# Design review: a nanobody against an HPr domain-containing protein

## The starting design and how it sits

The starting design is a 119-residue nanobody (VHH) that lies along a helix of its target, an HPr domain-containing protein.

Target sequence: MRTHEFMIHSDFHRDDLMSVSSQASRFSSDISLSFTDADHEQRVDVKSLLGMALLPIRHGSVVRLQTRGRDELEALEYMLNVLEKGLT

Starting nanobody: QVQLVESGGGLVQAGGSLRLSCGASGTTSDIYRMGWYRQASGKQRELVASINNKGSAIYADSVKGRFTISRDNAKNTVYLQMNSLKPEDTAVYYCKALGSSGGDAYEYWGQGTQVTVSS

Here is the predicted structure of the unmutated complex.
Amino acid sequence: MRTHEFMIHSDFHRDDLMSVSSQASRFSSDISLSFTDADHEQRVDVKSLLGMALLPIRHGSVVRLQTRGRDELEALEYMLNVLEKGLT
Amino acid sequence: QVQLVESGGGLVQAGGSLRLSCGASGTTSDIYRMGWYRQASGKQRELVASINNKGSAIYADSVKGRFTISRDNAKNTVYLQMNSLKPEDTAVYYCKALGSSGGDAYEYWGQGTQVTVSS
């Protein structure tokens, strides 16, 4: 199991997050994001299109990415590539 | 439109070291992450190490403490310093470059370089 905490550096559009969800489904690993929203811990399944489309993260959100499975490291690399990339 | 060329592979005895290099050319401005995968004969290709453009790296557990990934952004080049090599490190090592636009990832692969570790 891999866990990686980082800060979101951009506001993502809904379509971007849905694309992340769709592409993430190629991995067999479980992929989740955890974060605090209105003082409550939330956990979203990255492979849930609806969950990702409604994700209430923005610039400055601190998120905890978790991957678990046979390809957990490769899934982590993908997620970091699409979410950790900073604003230009 | 990114091409990757690996170098530095070869035959080495167990306990030895090798340094792999991978240069990227073409439209390289959107490359965010670079890394190394390996594929041993009869196995699936696996991530060895990956590094972002700020120097933050992730490693496979099997190589952590022995391999070091580094990157020269000015040259668009990624390196893998492989120390304390073991026969189980024998594989074809592939360079990979990643970029993204919005939620879409773009990946480019090198042709691979053979690393053989003899006992």

All structures and binding effects described here are computed predictions, not experimental findings. Numbering runs sequentially along each chain, without an antibody scheme.

Most contacts fall between target L73 and K85. Target E77 takes hydrogen bonds from binder Y37 and S50 and forms a salt bridge with binder K96, while binder L47, I58 and L98 pack around it. Further along, target N81 meets binder Y32, R33 and L98 through S100, and target E84 pairs with binder R33. At the margins, CDR3 reaches target S19 and Q23, and binder Y59 and D61 hold target R2.

Each round applies several mutations to the working design, meaning the best nanobody so far.

## CDR3 and its neighbors along the helix

Round 1 makes the change S50I/L98H/A105Q. The predicted effect is a far looser hold on the target. The variant cannot be placed reliably, so only the old contacts offer clues. Isoleucine cannot replace the hydrogen bond from binder S50 to target E77, and the other mutations put polar groups where binder L98 and A105 rest against the helix. Any of these could contribute.

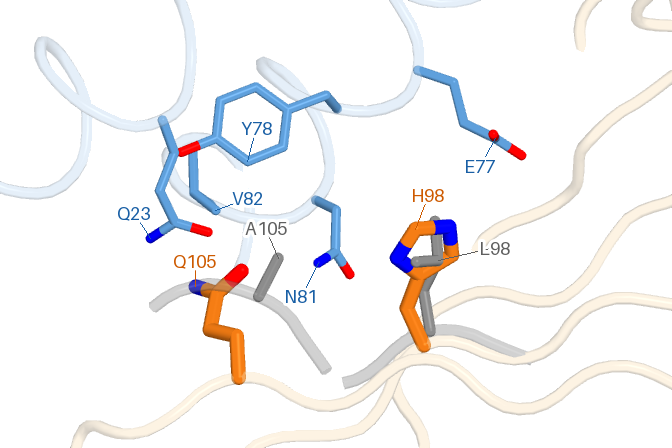
A105Q and L98H laid onto the earlier pose near target E77, Y78 and N81, with old side chains gray, new ones orange and target residues blue. Only one of the repeated predictions is pictured each time, with dashes for its possible hydrogen bonds; the text follows the consensus of the predictions, so the two can differ.

In round 2, there is reason to expect that Y32L/L98Y/E107W weakens binding. Binder L32 only grazes the target and lacks the tyrosine's hydrogen bond to target E84. Binder Y98 bonds to the backbone of target N81, but binder S100 loses its bond there and G103 lets go of target Q23, suggesting that the larger ring displaces its own loop. Binder W107, like the glutamate, hardly reaches target R26.

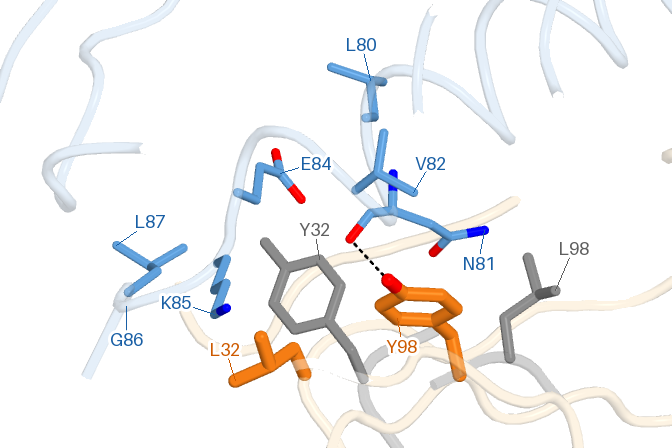
Y32L and L98Y beside target N81, V82, E84 and K85.

Round 3 tries Y32E/L98F/G103D/D104E, which is modelled to bind worse than the working design. The pose shifts, binder G99 and S100 lose their bonds to target N81, and binder E104 finds no steady partner. Binder D103 lands close to target D16, where repulsion between carboxylates plausibly helps push CDR3 away.

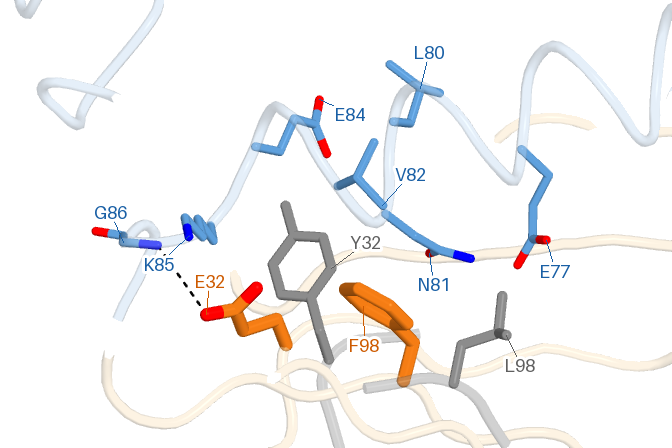
Y32E and L98F with target N81, E84, K85 and G86.

In round 4, the I58V/L98F/G99R/E107L variant's affinity is estimated to be far lower than the working design's. No dependable pose emerges. Valine would shorten the side chain covering target L73, L76 and L80, while arginine would add bulk where the backbone of binder G99 approaches target N81. Their separate costs are unknown.

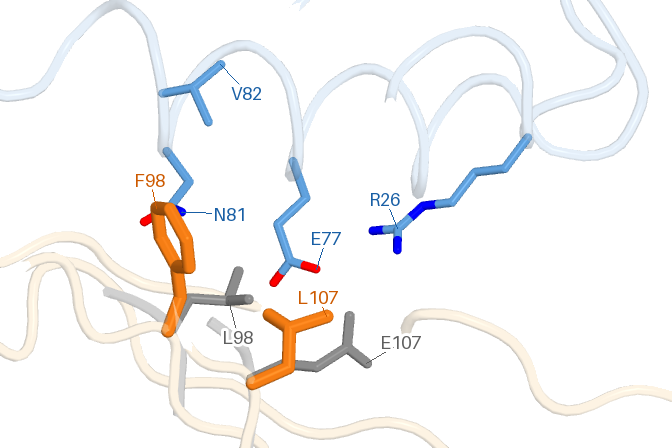
L98F and E107L superimposed on the earlier pose, near target R26, E77 and N81.

## CDR1 and the surface around target N81

Round 5 brings Y32F/S100P/G103S/E107S, and the computed hold on the target is looser. Binder F32 still lies against target N81 and E84 but has no hydroxyl to bond with. In CDR3, P100 and S103 come away, D104 loses target S19 and A105 leaves target Y78. Adding proline and removing glycine may restrict the loop's shape. New packing by binder K54 on target L87 and T88 does not make up the difference.

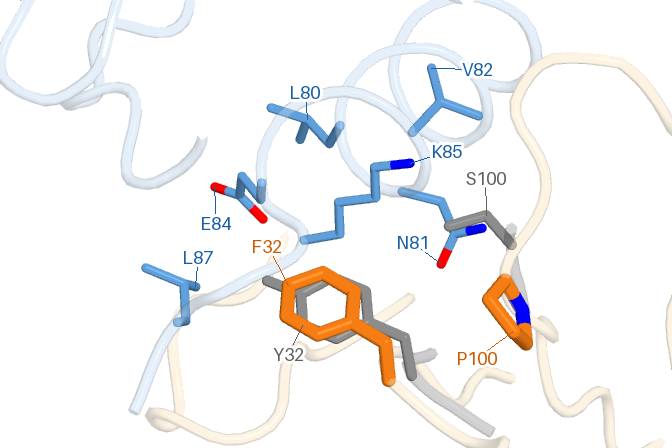
Y32F and S100P near target N81, V82, E84 and L87.

In round 6, Y32N/K54R/D104E is expected to strengthen binding. Binder N32 trades the tyrosine's contacts for hydrogen bonds to the side chain and backbone of target N81, a pairing well suited to an amide. Binder R54 lies against target H9 and T88, where lysine had no lasting contact. Binder E104 gives up the bonds to target S19 and Q23, so the gain more likely comes from the other two mutations, though neither is isolated. All three carry forward into the working design.

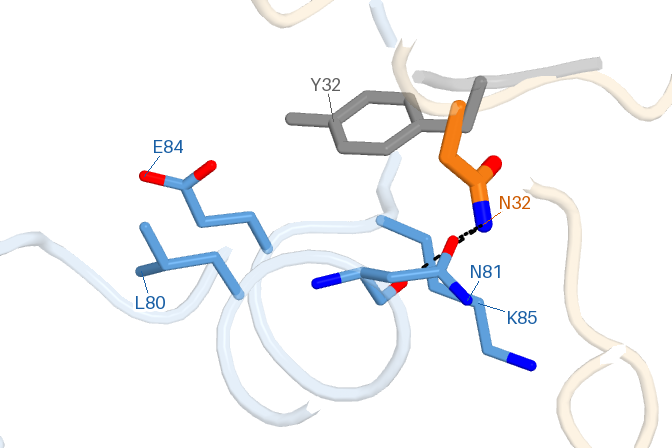
Y32N with target L80, N81, E84 and K85.

Round 7 tests S50Y/L98D/G102L/E104I, predicted to bind far worse than the new working design. Its placement is too uncertain to read contacts from. Aspartate at binder position 98 would put a negative charge beside target E77, and tyrosine at 50 would probably crowd that same glutamate.

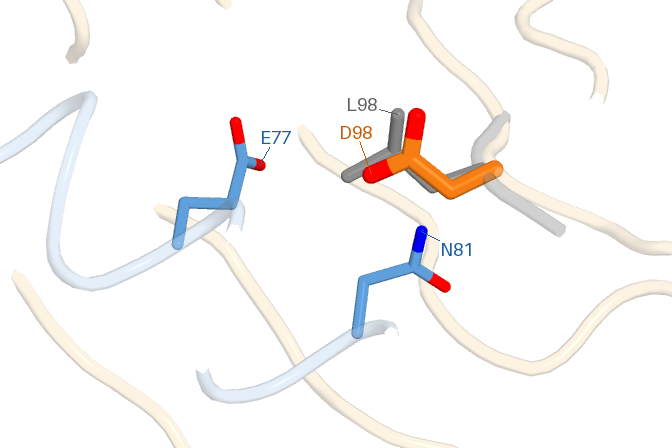
L98D laid onto the earlier pose beside target E77 and N81.

In round 8, the affinity of N52H/G103N/A105Q is estimated to be far below the working design's. New hydrogen bonds appear, including binder N103 to target D16 and binder Q105 to target N81. However, binder H52 lacks the asparagine's bond to target E84, and binder N32 and S100 both release the backbone of target N81. The new bonds appear to be worth less than those they displace, although the contacts do not explain so large a drop.

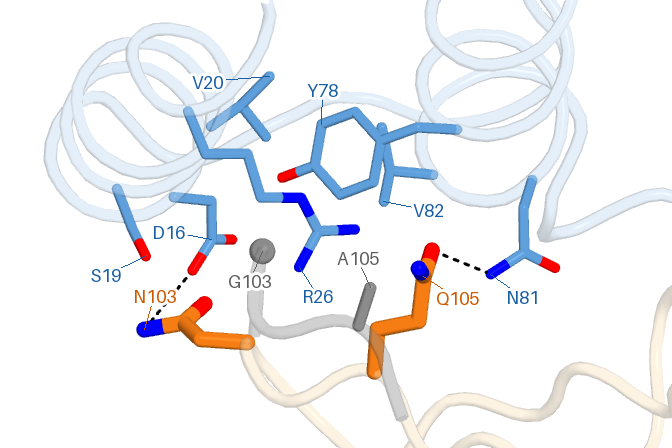
G103N and A105Q among target D16, S19, Y78 and N81.

Round 9 makes the change N32Y/R54K/S100A. The predicted hold is much looser. Binder Y32 rests on target K85 without bonding to N81, binder K54 only brushes target T88, and binder A100 touches target V82 and K85 but loses serine's hydrogen bond. This undoes two of the round 6 mutations, and a methyl group at 100 seems to offer little in return.

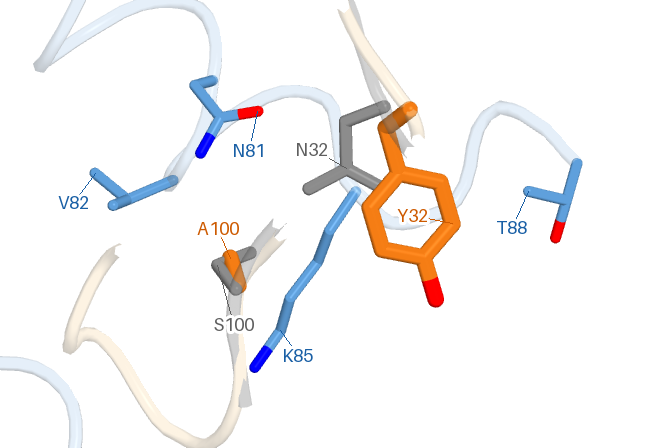
N32Y and S100A near target N81, V82 and K85.

## CDR2 at target E77, and the tip of CDR3

In round 10, there is reason to expect that S50D/Y59V/S100F/G102R makes binding far weaker. The complex has no trustworthy arrangement. A likely liability is binder D50, which would replace a hydrogen-bond donor to target E77 with a like charge. Without a pose, little can be said about the other three mutations.

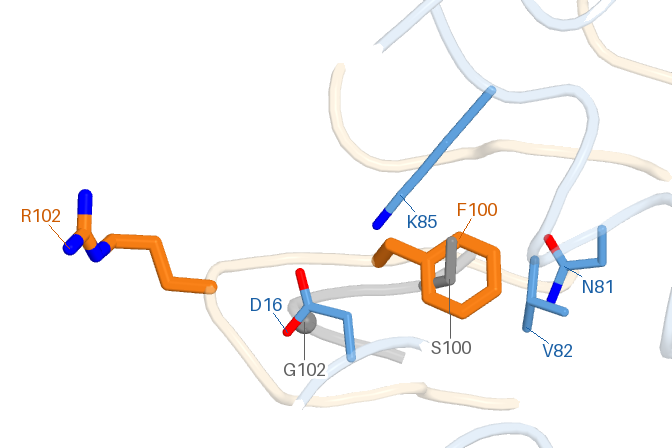
S100F and G102R superimposed on the earlier pose, with target D16, V82 and K85.

Round 11 introduces R33L/S50K/S56A/Y59E, computed to bind far worse than the working design, again without a reliable pose. Leucine cannot form binder R33's salt bridge to target E84. Lysine at binder position 50 complements target E77 in charge, but it may be too long for a site that binder Y37 and K96 already share.

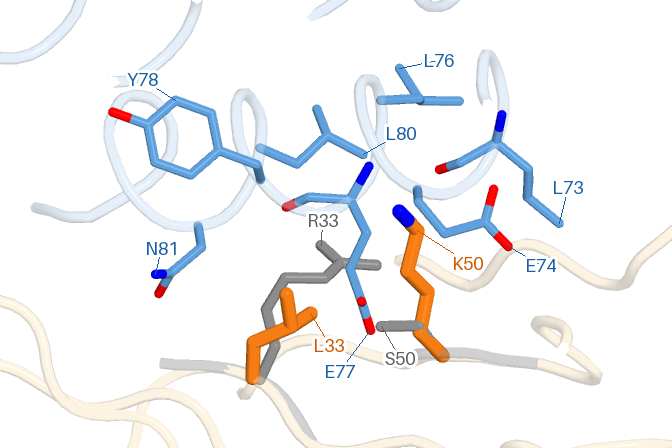
R33L and S50K laid onto the earlier pose along target E77, L80 and N81.

In round 12, the N32D/G102F/E104N variant's estimated affinity is lower than the working design's. Binder F102 leans on target D16, binder N104 bonds to target Q23, and the backbone of binder S100 gains a bond to target K85. Binder D32, however, scarcely reaches target N81. Aspartate lacks asparagine's donor group, and the bonds lost there may outweigh the additions.

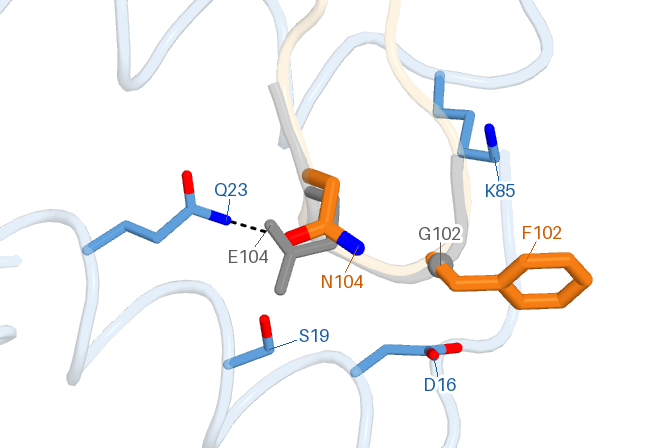
G102F and E104N with target D16, S19, Q23 and K85.

Round 13 applies N32L/S50T/G102P, and the modelled hold is far looser. No clear binding geometry results. Leucine at binder position 32 cannot make asparagine's bonds to target N81, and proline would stiffen CDR3. Threonine keeps a hydroxyl at 50, though its extra methyl may fit poorly against target E77.

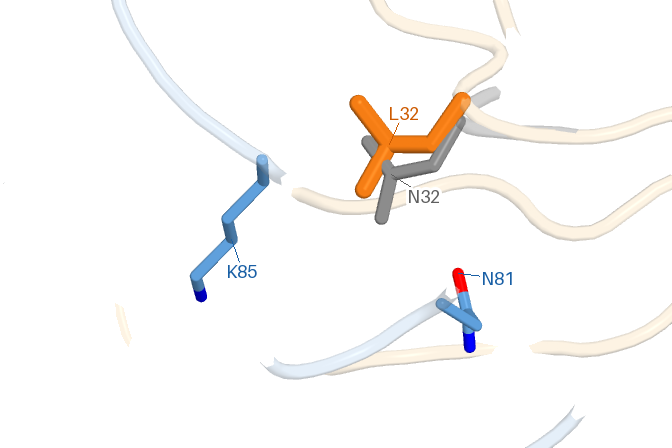
N32L superimposed on the earlier pose beside target N81 and K85.

## The loops facing target V82 and the C-terminal tail

In round 14, S29I/D30S/N32Y/S100F is expected to make binding stronger. Binder F100 exchanges serine's hydrogen bond for packing against target V20, V82 and K85, whose valine methyls and lysine stem offer a nonpolar bed for a ring. Binder I29, S30 and Y32 make no steady contact. Elsewhere, binder N53 gains a bond to the backbone of target L87, and binder R33 shifts its packing from target N81 to E77.

F100 is the likeliest source of the gain, though indirect help from CDR1 is possible. It also appears in round 10, where its companions may mask any benefit. All four mutations join the working design.

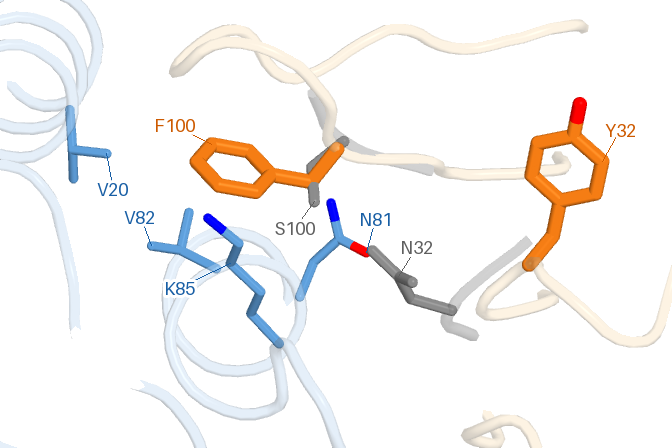
S100F and N32Y with target V20, N81, V82 and K85.

Round 15 tries S50A/R54K/I58V/G103S, predicted to bind far worse than this working design. These modest-looking substitutions leave no credible pose, and each alters an engaged residue. Alanine removes the hydroxyl serving target E77, valine trims the packing on the helix, and lysine replaces an arginine that now holds target L87 and T88. The backbone of binder G103 now bonds to target D16, S19 and Q23, a fit that may need glycine's flexibility.

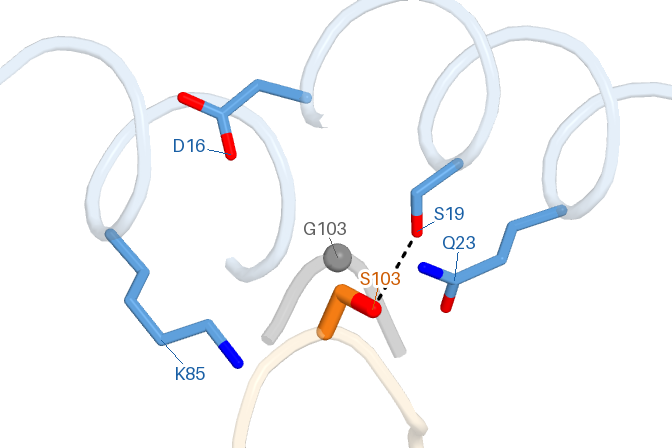
G103S near target D16, S19, Q23 and K85.

In round 16, the affinity of R33W/R54W/L98I/F100M is estimated to be far lower than the working design's. Its position on the target is unresolved. Tryptophan at binder position 33 forfeits the charge pairing with target E84, and flexible methionine may cover target V20 and V82 less well than a rigid ring.

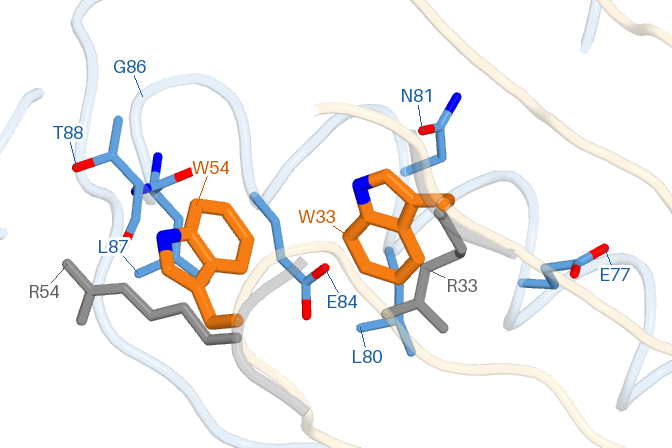
R33W and R54W laid onto the earlier pose, near target E84, L87 and T88.

Round 17 makes the change R54Y/L98D/F100G. The computed hold is far looser, with no dependable structure to inspect. Glycine removes the whole side chain lying on target V20, V82 and K85. As in round 7, binder D98 would also bring a like charge toward target E77.

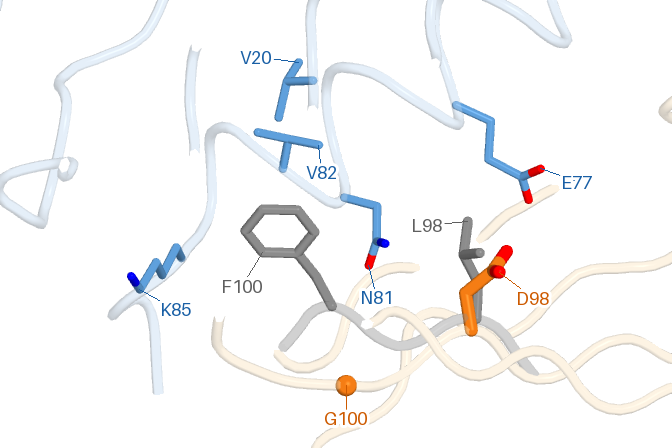
L98D and F100G superimposed on the earlier pose, with target V20, E77 and V82.

## Charge around target E77 and E84

In round 18, there is reason to expect that S50R/G99R/F100R/E104Q greatly weakens binding. The variant finds no convincing placement. Although the target helix is acidic, these arginines replace two small binder residues that sit close against it and a ring on a nonpolar patch. Poor fit probably outweighs any attraction.

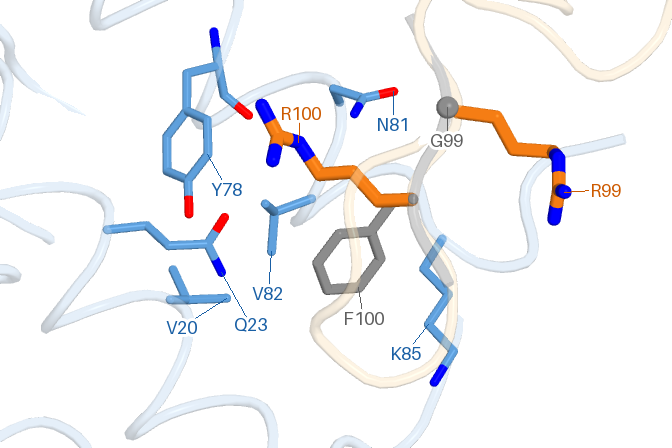
F100R and G99R laid onto the earlier pose, near target V20, N81, V82 and K85.

Round 19 tests R33H/Y59F/L98F/G102D, modelled to bind far worse than the working design. The pose is again uncertain. Histidine is shorter than arginine and mostly neutral, so it is probably a poor partner for target E84. Binder D102 could repel target D16, and binder F98 adds bulk next to target N81.

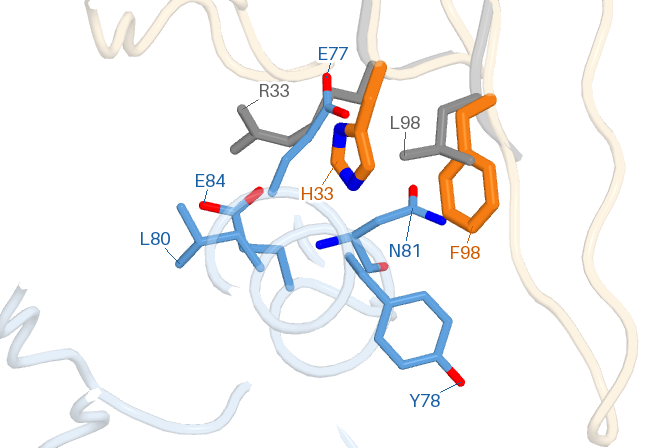
R33H and L98F superimposed on the earlier pose along target E77, N81 and E84.

## The whole interface

The best design overall is the one from round 14, which differs from the start by S29I/D30S/K54R/S100F/D104E, with position 32 back at tyrosine. It is predicted to bind far better than the starting design, and its interface is modelled with confidence.

Final nanobody: QVQLVESGGGLVQAGGSLRLSCGASGTTISIYRMGWYRQASGKQRELVASINNRGSAIYADSVKGRFTISRDNAKNTVYLQMNSLKPEDTAVYYCKALGFSGGEAYEYWGQGTQVTVSS

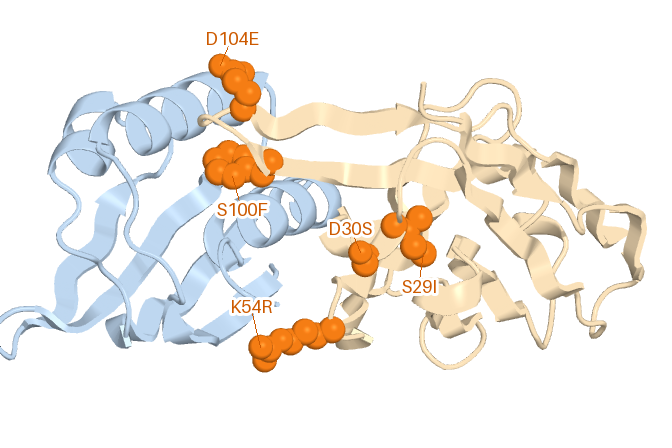
The final complex, with the target pale blue, the binder pale orange and side chains that differ from the start as orange spheres.

The predictions favor a binder that surrounds target E77 with a small hydrogen-bond donor at S50, a hydroxyl at Y37, a positive charge at K96 and aliphatic packing from L47, I58 and L98. For target E84, they favor the salt bridge from binder R33 and the hydrogen bond from N52. Every variant altering binder S50 or R33 lacks a reliable pose, and every one altering L98 fares worse, although other mutations always accompany these.

Around that core, the predictions favor a nonpolar ring at binder position 100 for target V20, V82 and K85, and arginine at 54 for the target's tail. Glycines at binder positions 99 and 103 appear to let the backbone bond to target N81 and to target D16, S19 and Q23, respectively. Binder position 32 depends on context: asparagine can bond to target N81, yet the best design has no steady contact from this position.

They disfavor acidic side chains near target E77 or D16, added bulk at binder positions 50, 98 and 99, and changes that stiffen CDR3 or buy peripheral contacts at the cost of its seat on the helix.